User: The target is a putative effector protein from Ceratobasidium theobromae: MQLINFLAFVGTSFLALGGVQAAENFRATCKDIKLKSNTVLQASCQKADGKYSSSSLDLNKCIVNNNWKLQCQANGNFGNSCRNCSYQDFGALYCYCDPGSNFASINLDTCIGNNNGQLFCFL

The starting binder is an antibody Fv: VH: EVQLVQSGAEVKKPGSSVKVSCKASGYTFTSSVIHWVRQAPGQGLEWIGYIEPLNDEAKYAQKFQGRVTLTSDKSTSTAYMELSSLRSEDTAVYYCARHNVTNPSWDVWGQGTTVTVSS VL: DIQMTQSPSSLSASVGDRVTITCRASEHPPRLTSWYQQKPGKVPKLLIYNAHSLAEGVPSRFSGSGSGTDFTLTISSLQPEDVATYYCQHSFLGPYTFGQGTRLEIK

Predicted complex (target, then binder):
């Protein structure tokens, strides 16, 4: 969803606006992205005033493991069944998940946004 | 069906530039990365760089720094590779490939564009 | 910069043979090595991703293995249509380096 109208779409795109409102696709406005402790996403994210602030988000709040399919879901607690997770190029999260420690992945831009410098679950 | 369709063959003189297009269809263009690879006659695959349509970020192999520009146009779902200051050793087939970021794979390749550089 | 070195450079085998191609990374990469097949005159085709995972539509005679710096593509029973050049590729954080290729022919 791109930012098209002033009210309905303001938070869906980072266009030549004077800062960042709540938006999906956190990678458009965040940098220095890394994963800690298997489940905690960290990044430096742009605020509405154009400045960057450090933010952390426990991805258990945003992601579920459904039989090796990682999906966006509030409080999905994927970390209970997924291990050896890593943040990959271009916003992918790669994990090995129960049952059987099988490979699973998700594009984090589908679930994670930036609200005025703070990572949040965009569900 | 996911497809990458590239522009047609080019014959160029040394010192000129070439711009190859790669039109994507069948998927959300901004959800993937487009890599460019070339293959000189009888040679192996050589990575040139990528363009990420989501944020217009490009990266280049060191060999091509300063001569290549990778861009994309979200409105037409098209990636472009421009290579300047052409030499005879730039004669190759140039491919675009989709990087499916949720699998660490380049699962869809364009048909290739032959660029011939001759005097 | 990770370099990928394939062995052998060329290989000739009979239909039905077990064929093994190896790829060595210059550093300890993550398990994000891919294998591609390129038949003469054709575009490259993905066979294996994440070192072990078979791409969709790839025959089960192909398999990938490896850990640390050493990765292997195996064809359990060579078929005539497997004549191709095979490439390994490092696919974790650029540069996205290809091996030099292994040309496979039928005796």
């Amino acid at each position: 969803m791109q930012l098209i109208n002033f009210l309905a779409f303001v938070g869906t795109s980072f266009l030549a606006l004077g800062g960042v409102q709540a938006a999906e696709n956190f990678r458009a406005t965040c940098k220095d992205i890394k994963l800690k402790s298997n489940t905690v996403l960290q990044a430096s994210c742009q605020k509405a005033d154009g400045k960057y602030s450090s933010s952390s988000l426990d991805l258990n709040k945003c992601i579920v493991n459904n039989n090796w399919k990682l999906q966006c879901q509030a409080n999905g607690n994927f970390g209970n069944s997924c291990r050896n997770c890593s943040y990959q190029d271009f916003g992918a999260l790669y994990c090995y998940c129960d049952p059987g420690s099988n490979f699973a992945s998700i594009n984090l831009d589908t679930c994670i946004g930036n609200n005025n410098g703070q990572l949040f679950c965009f569900l | 069906e996911v497809q990458l369709v590239q522009s047609g063959a080019e014959v160029k003189k040394p010192g000129s530039s070439v711009k190859v297009s790669c039109k994507a269809s069948g998927y959300t263009f901004t959800s993937s990365v487009i890599h460019w690879v070339r293959q000189a006659p009888g040679q192996g695959l050589e990575w040139i760089g990528y363009i990420e349509p989501l944020n217009d970020e490009a990266k280049y192999a060191q060999k091509f720094q300063g001569r290549v520009t990778l861009t994309s146009d979200k409105s037409t779902s098209t990636a472009y590779m421009e290579l300047s200051s052409l030499r005879s050793e730039d004669t190759a087939v140039y491919y675009c490939a989709r990087h499916n970021v949720t699998n660490p794979s380049w699962d869809v390749w364009g048909q290739g564009t032959t660029v011939t550089v001759s005097s | 910069d990770i370099q990928m070195t394939q062995s052998p450079s060329s290989l000739s085998a009979s239909v039905g043979d077990r064929v093994t191609i190896t790829c060595r990374a210059s550093e300890h990469p993550p398990r994000l090595t891919s294998w591609y097949q390129q038949k003469p005159g054709k575009v490259p085709k993905l066979l294996i991703y994440n070192a072990h995972s078979l791409a969709e539509g790839v025959p089960s005679r192909f398999s990938g293995s490896g850990s640390g710096t050493d990765f292997t593509l195996t064809i359990s029973s060579l078929q005539p249509e497997d004549v191709a050049t095979y490439y390994c590729q490092h696919s974790f954080l650029g540069p996205y380096t290809f091996g030099q290729g292994t040309r496979l022919e039928i005796k």

Where does it sit?

Advisor: It lies across the target's strands, touching Y94, Y96, F103 and S105 to N107. Both chains surround target loop residue F90, while VH E52 forms a salt bridge with R27 on a target helix. All structures and binding changes here are computed predictions, not observations. Numbering is sequential along each chain; binder residues carry VH or VL, and unmarked residues are the target's.

User: What does VL L32->H do?

Advisor: The leucine, in CDR-L1, rests against Y94. Replacing it is predicted to be harmless but no gain, so the starting design remains the current lead. Histidine leaves Y94 and only grazes S86 and Q88, suggesting that the leucine contact is dispensable.

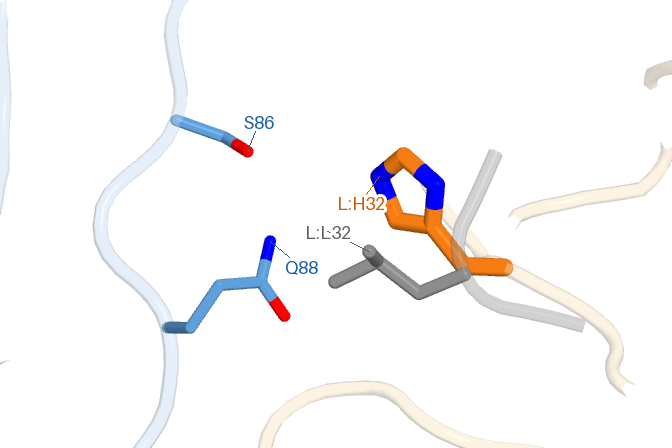
VL L32->H is shown near S86 and Q88, with the old side chain overlaid on the new pose in gray, the new one in orange and target residues in blue. Throughout, dashed lines are the polar contacts of just the one model drawn; the text goes by what most predictions agree on, which may be fewer bonds.

User: And VH T102->Y / VL F92->L?

Advisor: The CDR-H3 threonine makes a backbone hydrogen bond to S105 and touches I106 and N107; the CDR-L3 phenylalanine meets Q88. This mutant is about level by the score and is not kept. Tyrosine retains only N107, and leucine settles against Y94, perhaps offsetting lost packing, including that on F103 and D89.

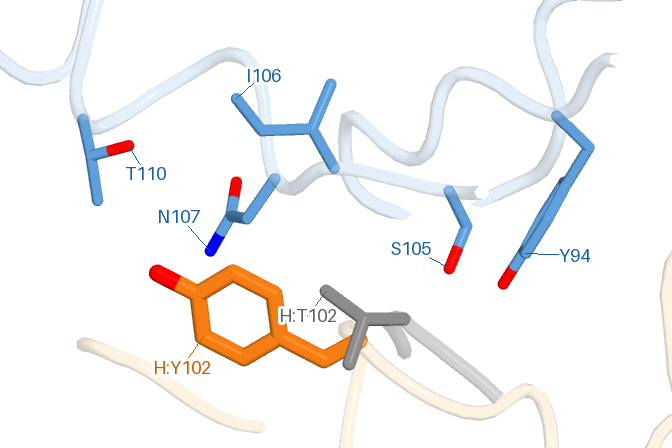
VH T102->Y is shown with Y94, S105, I106, N107 and T110.

User: What about VH T102->I alone?

Advisor: The same threonine, lying along S105 to N107, is replaced. Predicted binding hardly moves, and the current lead stands. Isoleucine preserves those contacts, though VH V101 loses N107. The threonine hydroxyl therefore seems unnecessary.

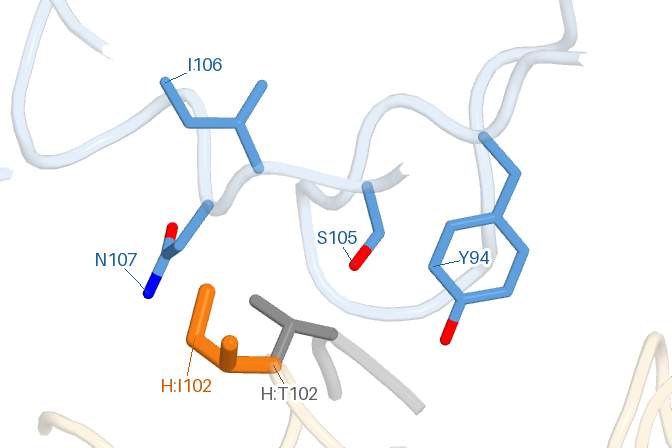
VH T102->I appears beside Y94, S105, I106 and N107.

User: How does VL L93->N fare?

Advisor: This CDR-L3 leucine leans on D89. The mutant is predicted to bind more tightly and becomes the current lead. Asparagine hydrogen-bonds to the backbone of Y87 and D89, and its own backbone bonds to Q88. VL F92 gains S86, while VL Y96 loses its bond to D89. An amide plausibly suits the exposed backbone where this strand runs into a loop.

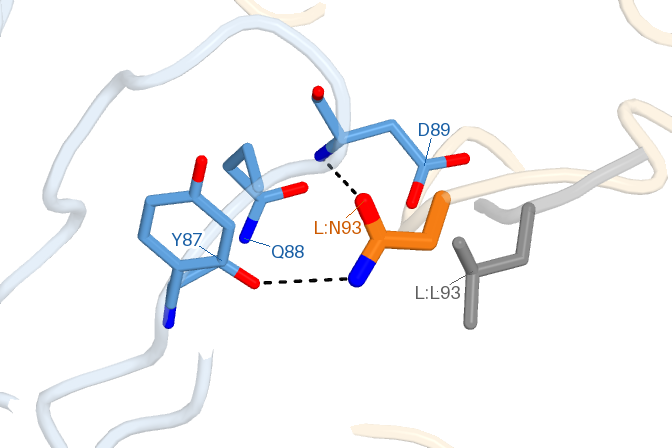
VL L93->N is shown with Y87, Q88 and D89.

User: What happens with VL N50->L?

Advisor: In the current lead, this CDR-L2 asparagine contacts F103. The change is predicted to be harmless, without benefit, and is dropped. Leucine touches the same ring, so either side chain apparently serves, although the backbone bond from VL N93 to Q88 disappears.

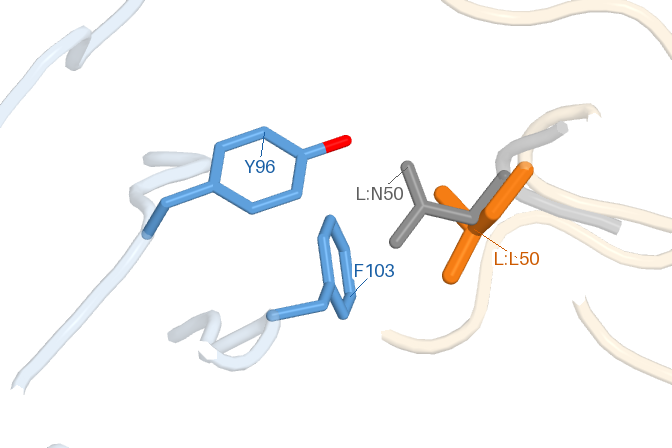
VL N50->L appears with target Y96 and F103.

User: And VH Y50->N / VH E52->Q / VH V101->Y / VL N50->W?

Advisor: The original VH residues all touch F90; the glutamate also pairs with R27, and the valine backbone bonds to Y94. The VL asparagine meets F103. This mutant is predicted to bind far more weakly and is discarded. It cannot be placed reliably, so contacts cannot explain the result. Disturbing the F90 enclosure and removing a charge are plausible causes, but no single change can be blamed.

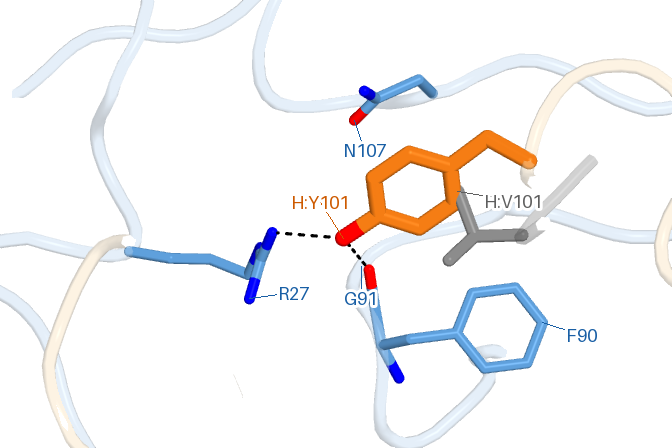
VH V101->Y is shown with R27, F90, G91 and N107.

User: What does VL P30->Q do?

Advisor: This CDR-L1 proline has no consistent target contact. The change is predicted to be helpful and is carried forward. The glutamine backbone hydrogen-bonds to target Y96, possibly because removing proline frees the loop and supplies a backbone NH. Elsewhere, VH E57 pairs with R27, and VH Y50 and VL Y96 engage D89, while some packing on N107 and Q88 is lost.

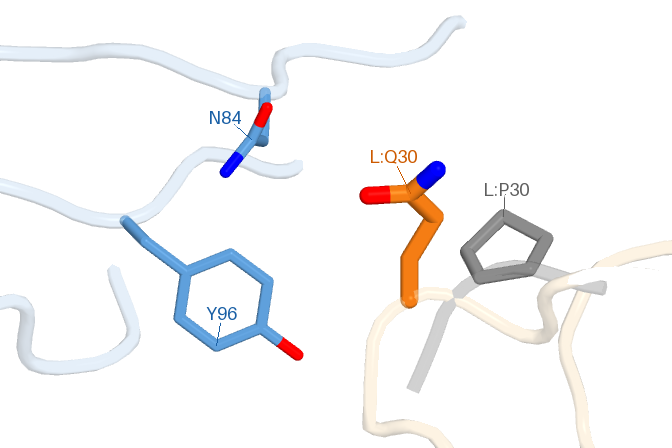
VL P30->Q appears near target N84 and Y96.

User: How about VH N55->Y?

Advisor: The CDR-H2 asparagine only brushes R27 and D109. The mutant is superior by the score and becomes the current lead. Tyrosine lies against R27, A28 and D109 and hydrogen-bonds to D109, while CDR-H3 gains packing on I106 and N107. The larger side chain probably fills a gap beside this helical patch.

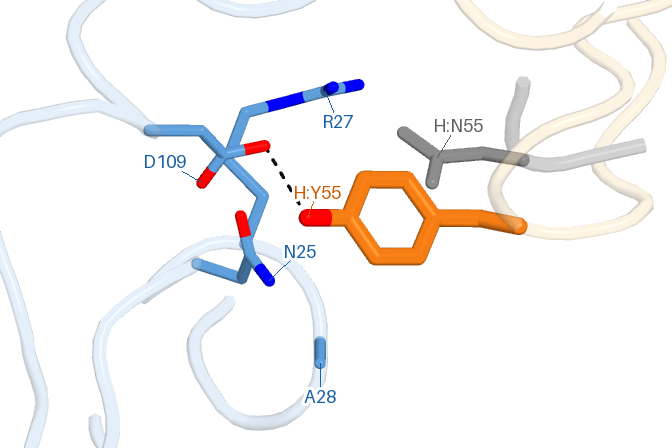
VH N55->Y is shown with N25, R27, A28 and D109.

User: And VL Q30->L / VL R31->F?

Advisor: The glutamine backbone bonds to target Y96; the arginine rests on that ring and bonds to the S101 backbone. Predicted binding is about the same, so neither change is kept. Leucine meets N84 and phenylalanine covers target Y96, without the old hydrogen bonds. That packing, with a bond from VL N50 to target Y96, may compensate.

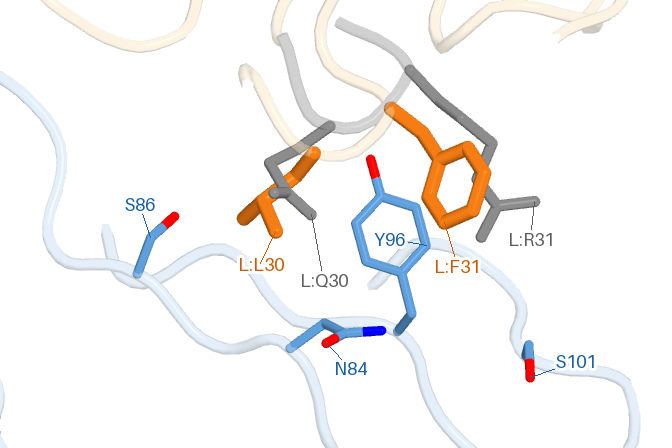
VL Q30->L / VL R31->F appears with target N84, S86, Y96 and S101.

User: What comes of VH N103->K?

Advisor: This CDR-H3 asparagine just reaches Y94. The change is predicted to be harmless but adds nothing, leaving the current lead in place. Lysine finds no lasting partner, and its neighbors lose packing on I106 and N107. The position seems to contribute little directly.

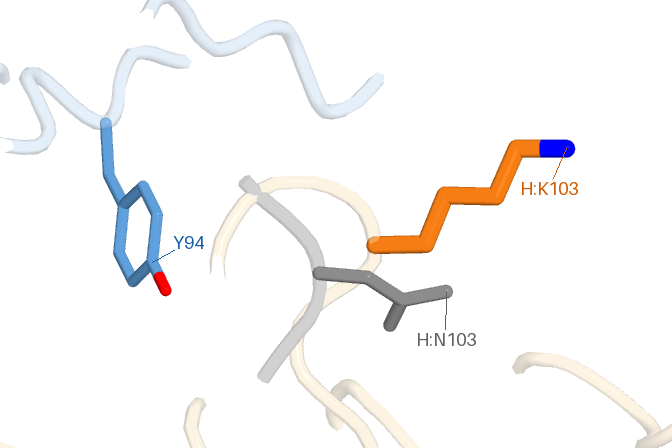
VH N103->K is shown near Y94.

User: What about VH Y55->F / VL Y96->H?

Advisor: VH Y55 covers R27, A28 and D109 and bonds to D109; VL Y96 bonds to D89 and touches F90. The mutant is inferior by the score, so both tyrosines stay. Phenylalanine keeps R27 and A28 but loses D109, histidine merely skims D89, and VL R31 loses its bond to S101. Missing hydroxyl bonds to the aspartates could explain this, as could reduced F90 packing; the changes' effects cannot be separated.

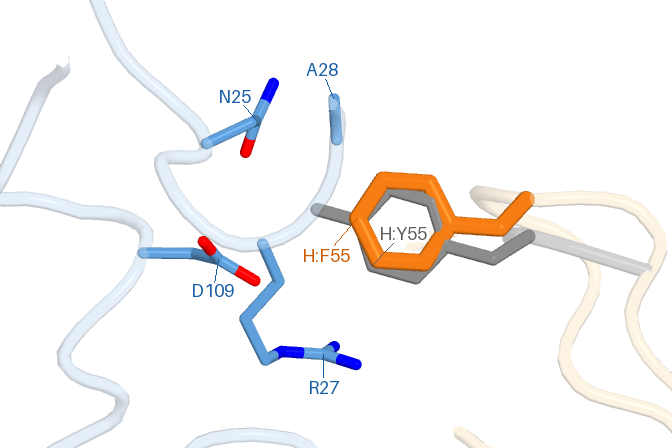
VH Y55->F appears with N25, R27, A28 and D109.

User: And VH Y50->N / VH E52->K / VH T102->P / VL F92->E?

Advisor: The tyrosine and glutamate flank F90, with the glutamate also paired to R27. The threonine follows S105 to N107, and the phenylalanine touches S86 and Q88. Together the changes are predicted to be very harmful and are dropped. Asparagine loses F90, and lysine touches D89 and F90 without the R27 salt bridge. Proline trades the S105 backbone bond for one to Y94, the new glutamate bonds to S86, and VH V101 and CDR-L1 lose hydrogen bonds. Charge reversal near R27 and a stripped F90 enclosure are likely contributors, though neither is isolated.

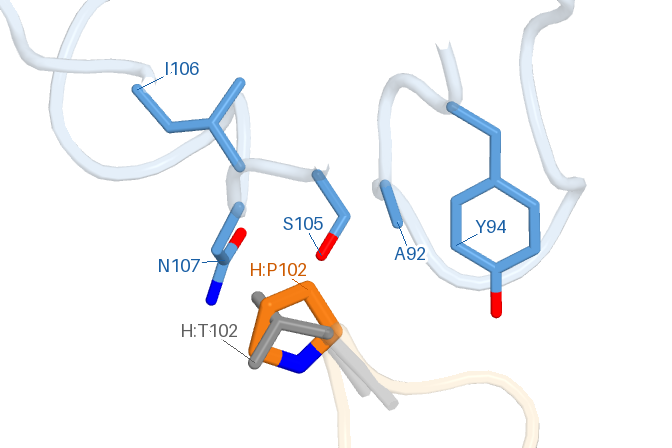
VH T102->P is shown with A92, Y94, S105, I106 and N107.

User: How does VH L54->K / VH V101->I fare?

Advisor: The leucine scarcely reaches D109; the valine touches F90 and N107 and bonds to Y94 through its backbone. This mutant is predicted to bind more tightly and takes over as the current lead. Lysine forms a salt bridge with D109 and a hydrogen bond with N25, while isoleucine keeps valine's contacts and adds A92. Charge pairing, fuller hydrophobic packing or both may outweigh losses elsewhere, including the VL Q30 backbone bond.

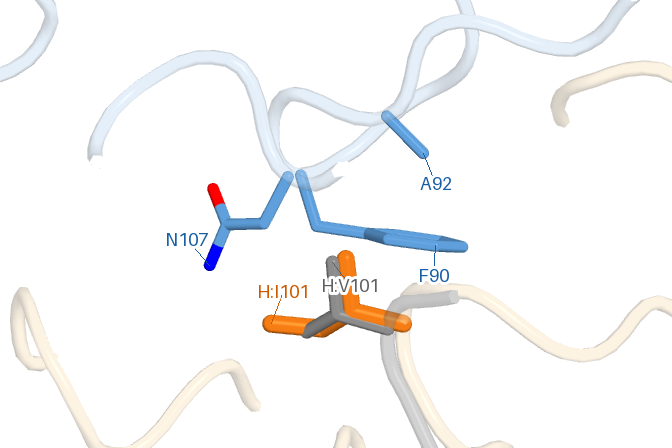
VH V101->I appears with F90, A92 and N107.

User: What about VH S31->D / VH H99->Q / VL N93->L / VL G94->S?

Advisor: The CDR-H1 serine has no stable contact, and the CDR-H3 histidine touches F90. The asparagine bonds along Y87 to D89, and the glycine backbone bonds to D89. The combination is predicted to be helpful and is kept. Glutamine retains F90 and adds a hydrogen bond to Y94, while aspartate has no steady partner. The restored leucine and new serine make only glancing contacts, and VH Y50 and VL Y96 lose D89. However, VH K59 reaches D89, VH E57 pairs with R27, and VL Q30 regains its bond. These gains may outweigh the lost CDR-L3 bonds, but no single change can take the credit.

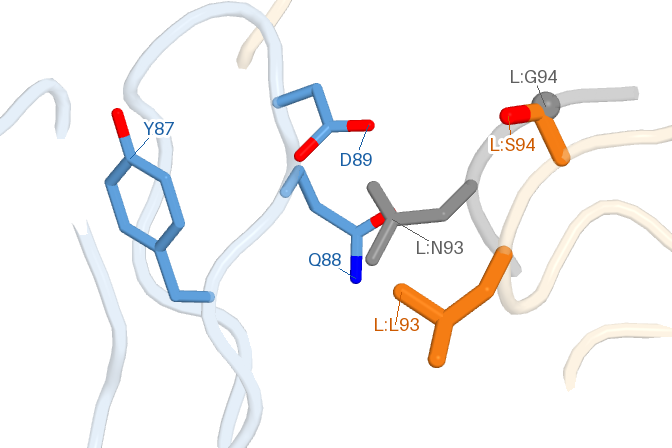
VL N93->L / VL G94->S is shown with Y87, Q88 and D89.

User: Which design is best overall?

Advisor: It is the current lead: VH: EVQLVQSGAEVKKPGSSVKVSCKASGYTFTDSVIHWVRQAPGQGLEWIGYIEPKYDEAKYAQKFQGRVTLTSDKSTSTAYMELSSLRSEDTAVYYCARQNITNPSWDVWGQGTTVTVSS VL: DIQMTQSPSSLSASVGDRVTITCRASEHPQRLTSWYQQKPGKVPKLLIYNAHSLAEGVPSRFSGSGSGTDFTLTISSLQPEDVATYYCQHSFLSPYTFGQGTRLEIK

It carries VH S31->D / VH L54->K / VH N55->Y / VH H99->Q / VH V101->I / VL P30->Q / VL G94->S. It is predicted to bind far more tightly than the start, with a confidently modelled interface.

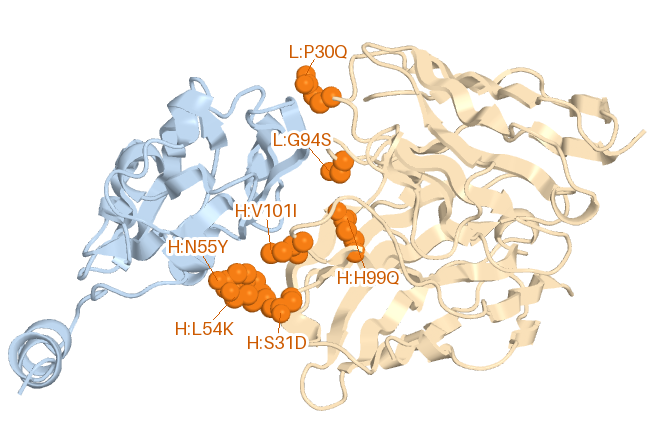
The whole final complex shows the target in pale blue, the binder in pale orange and side chains differing from the start as orange spheres.

User: What does this target want from a binder?

Advisor: The predictions favor enclosing F90 with aromatic and aliphatic side chains at VH V33, VH Y50 and VH I101, alongside VH Q99, whose amide can bond to Y94. Around that core, they favor complementary charges: VH E52 and VH E57 for R27, VH K54 for D109 and VH K59 for D89. Tyrosine at VH 55 and glutamine in place of VL P30 are each predicted to help individually. Backbone bonds from VH 101, VH 102 and VL 30 hold the strands.

Side chains at VL 32, VL 50, VH 102 and VH 103 look more tolerant, and asparagine at VL 93 helps in one setting without being essential. The predictions disfavor combinations that disrupt the F90 enclosure while neutralizing or reversing VH E52, or that remove the tyrosines facing D109 and D89 together.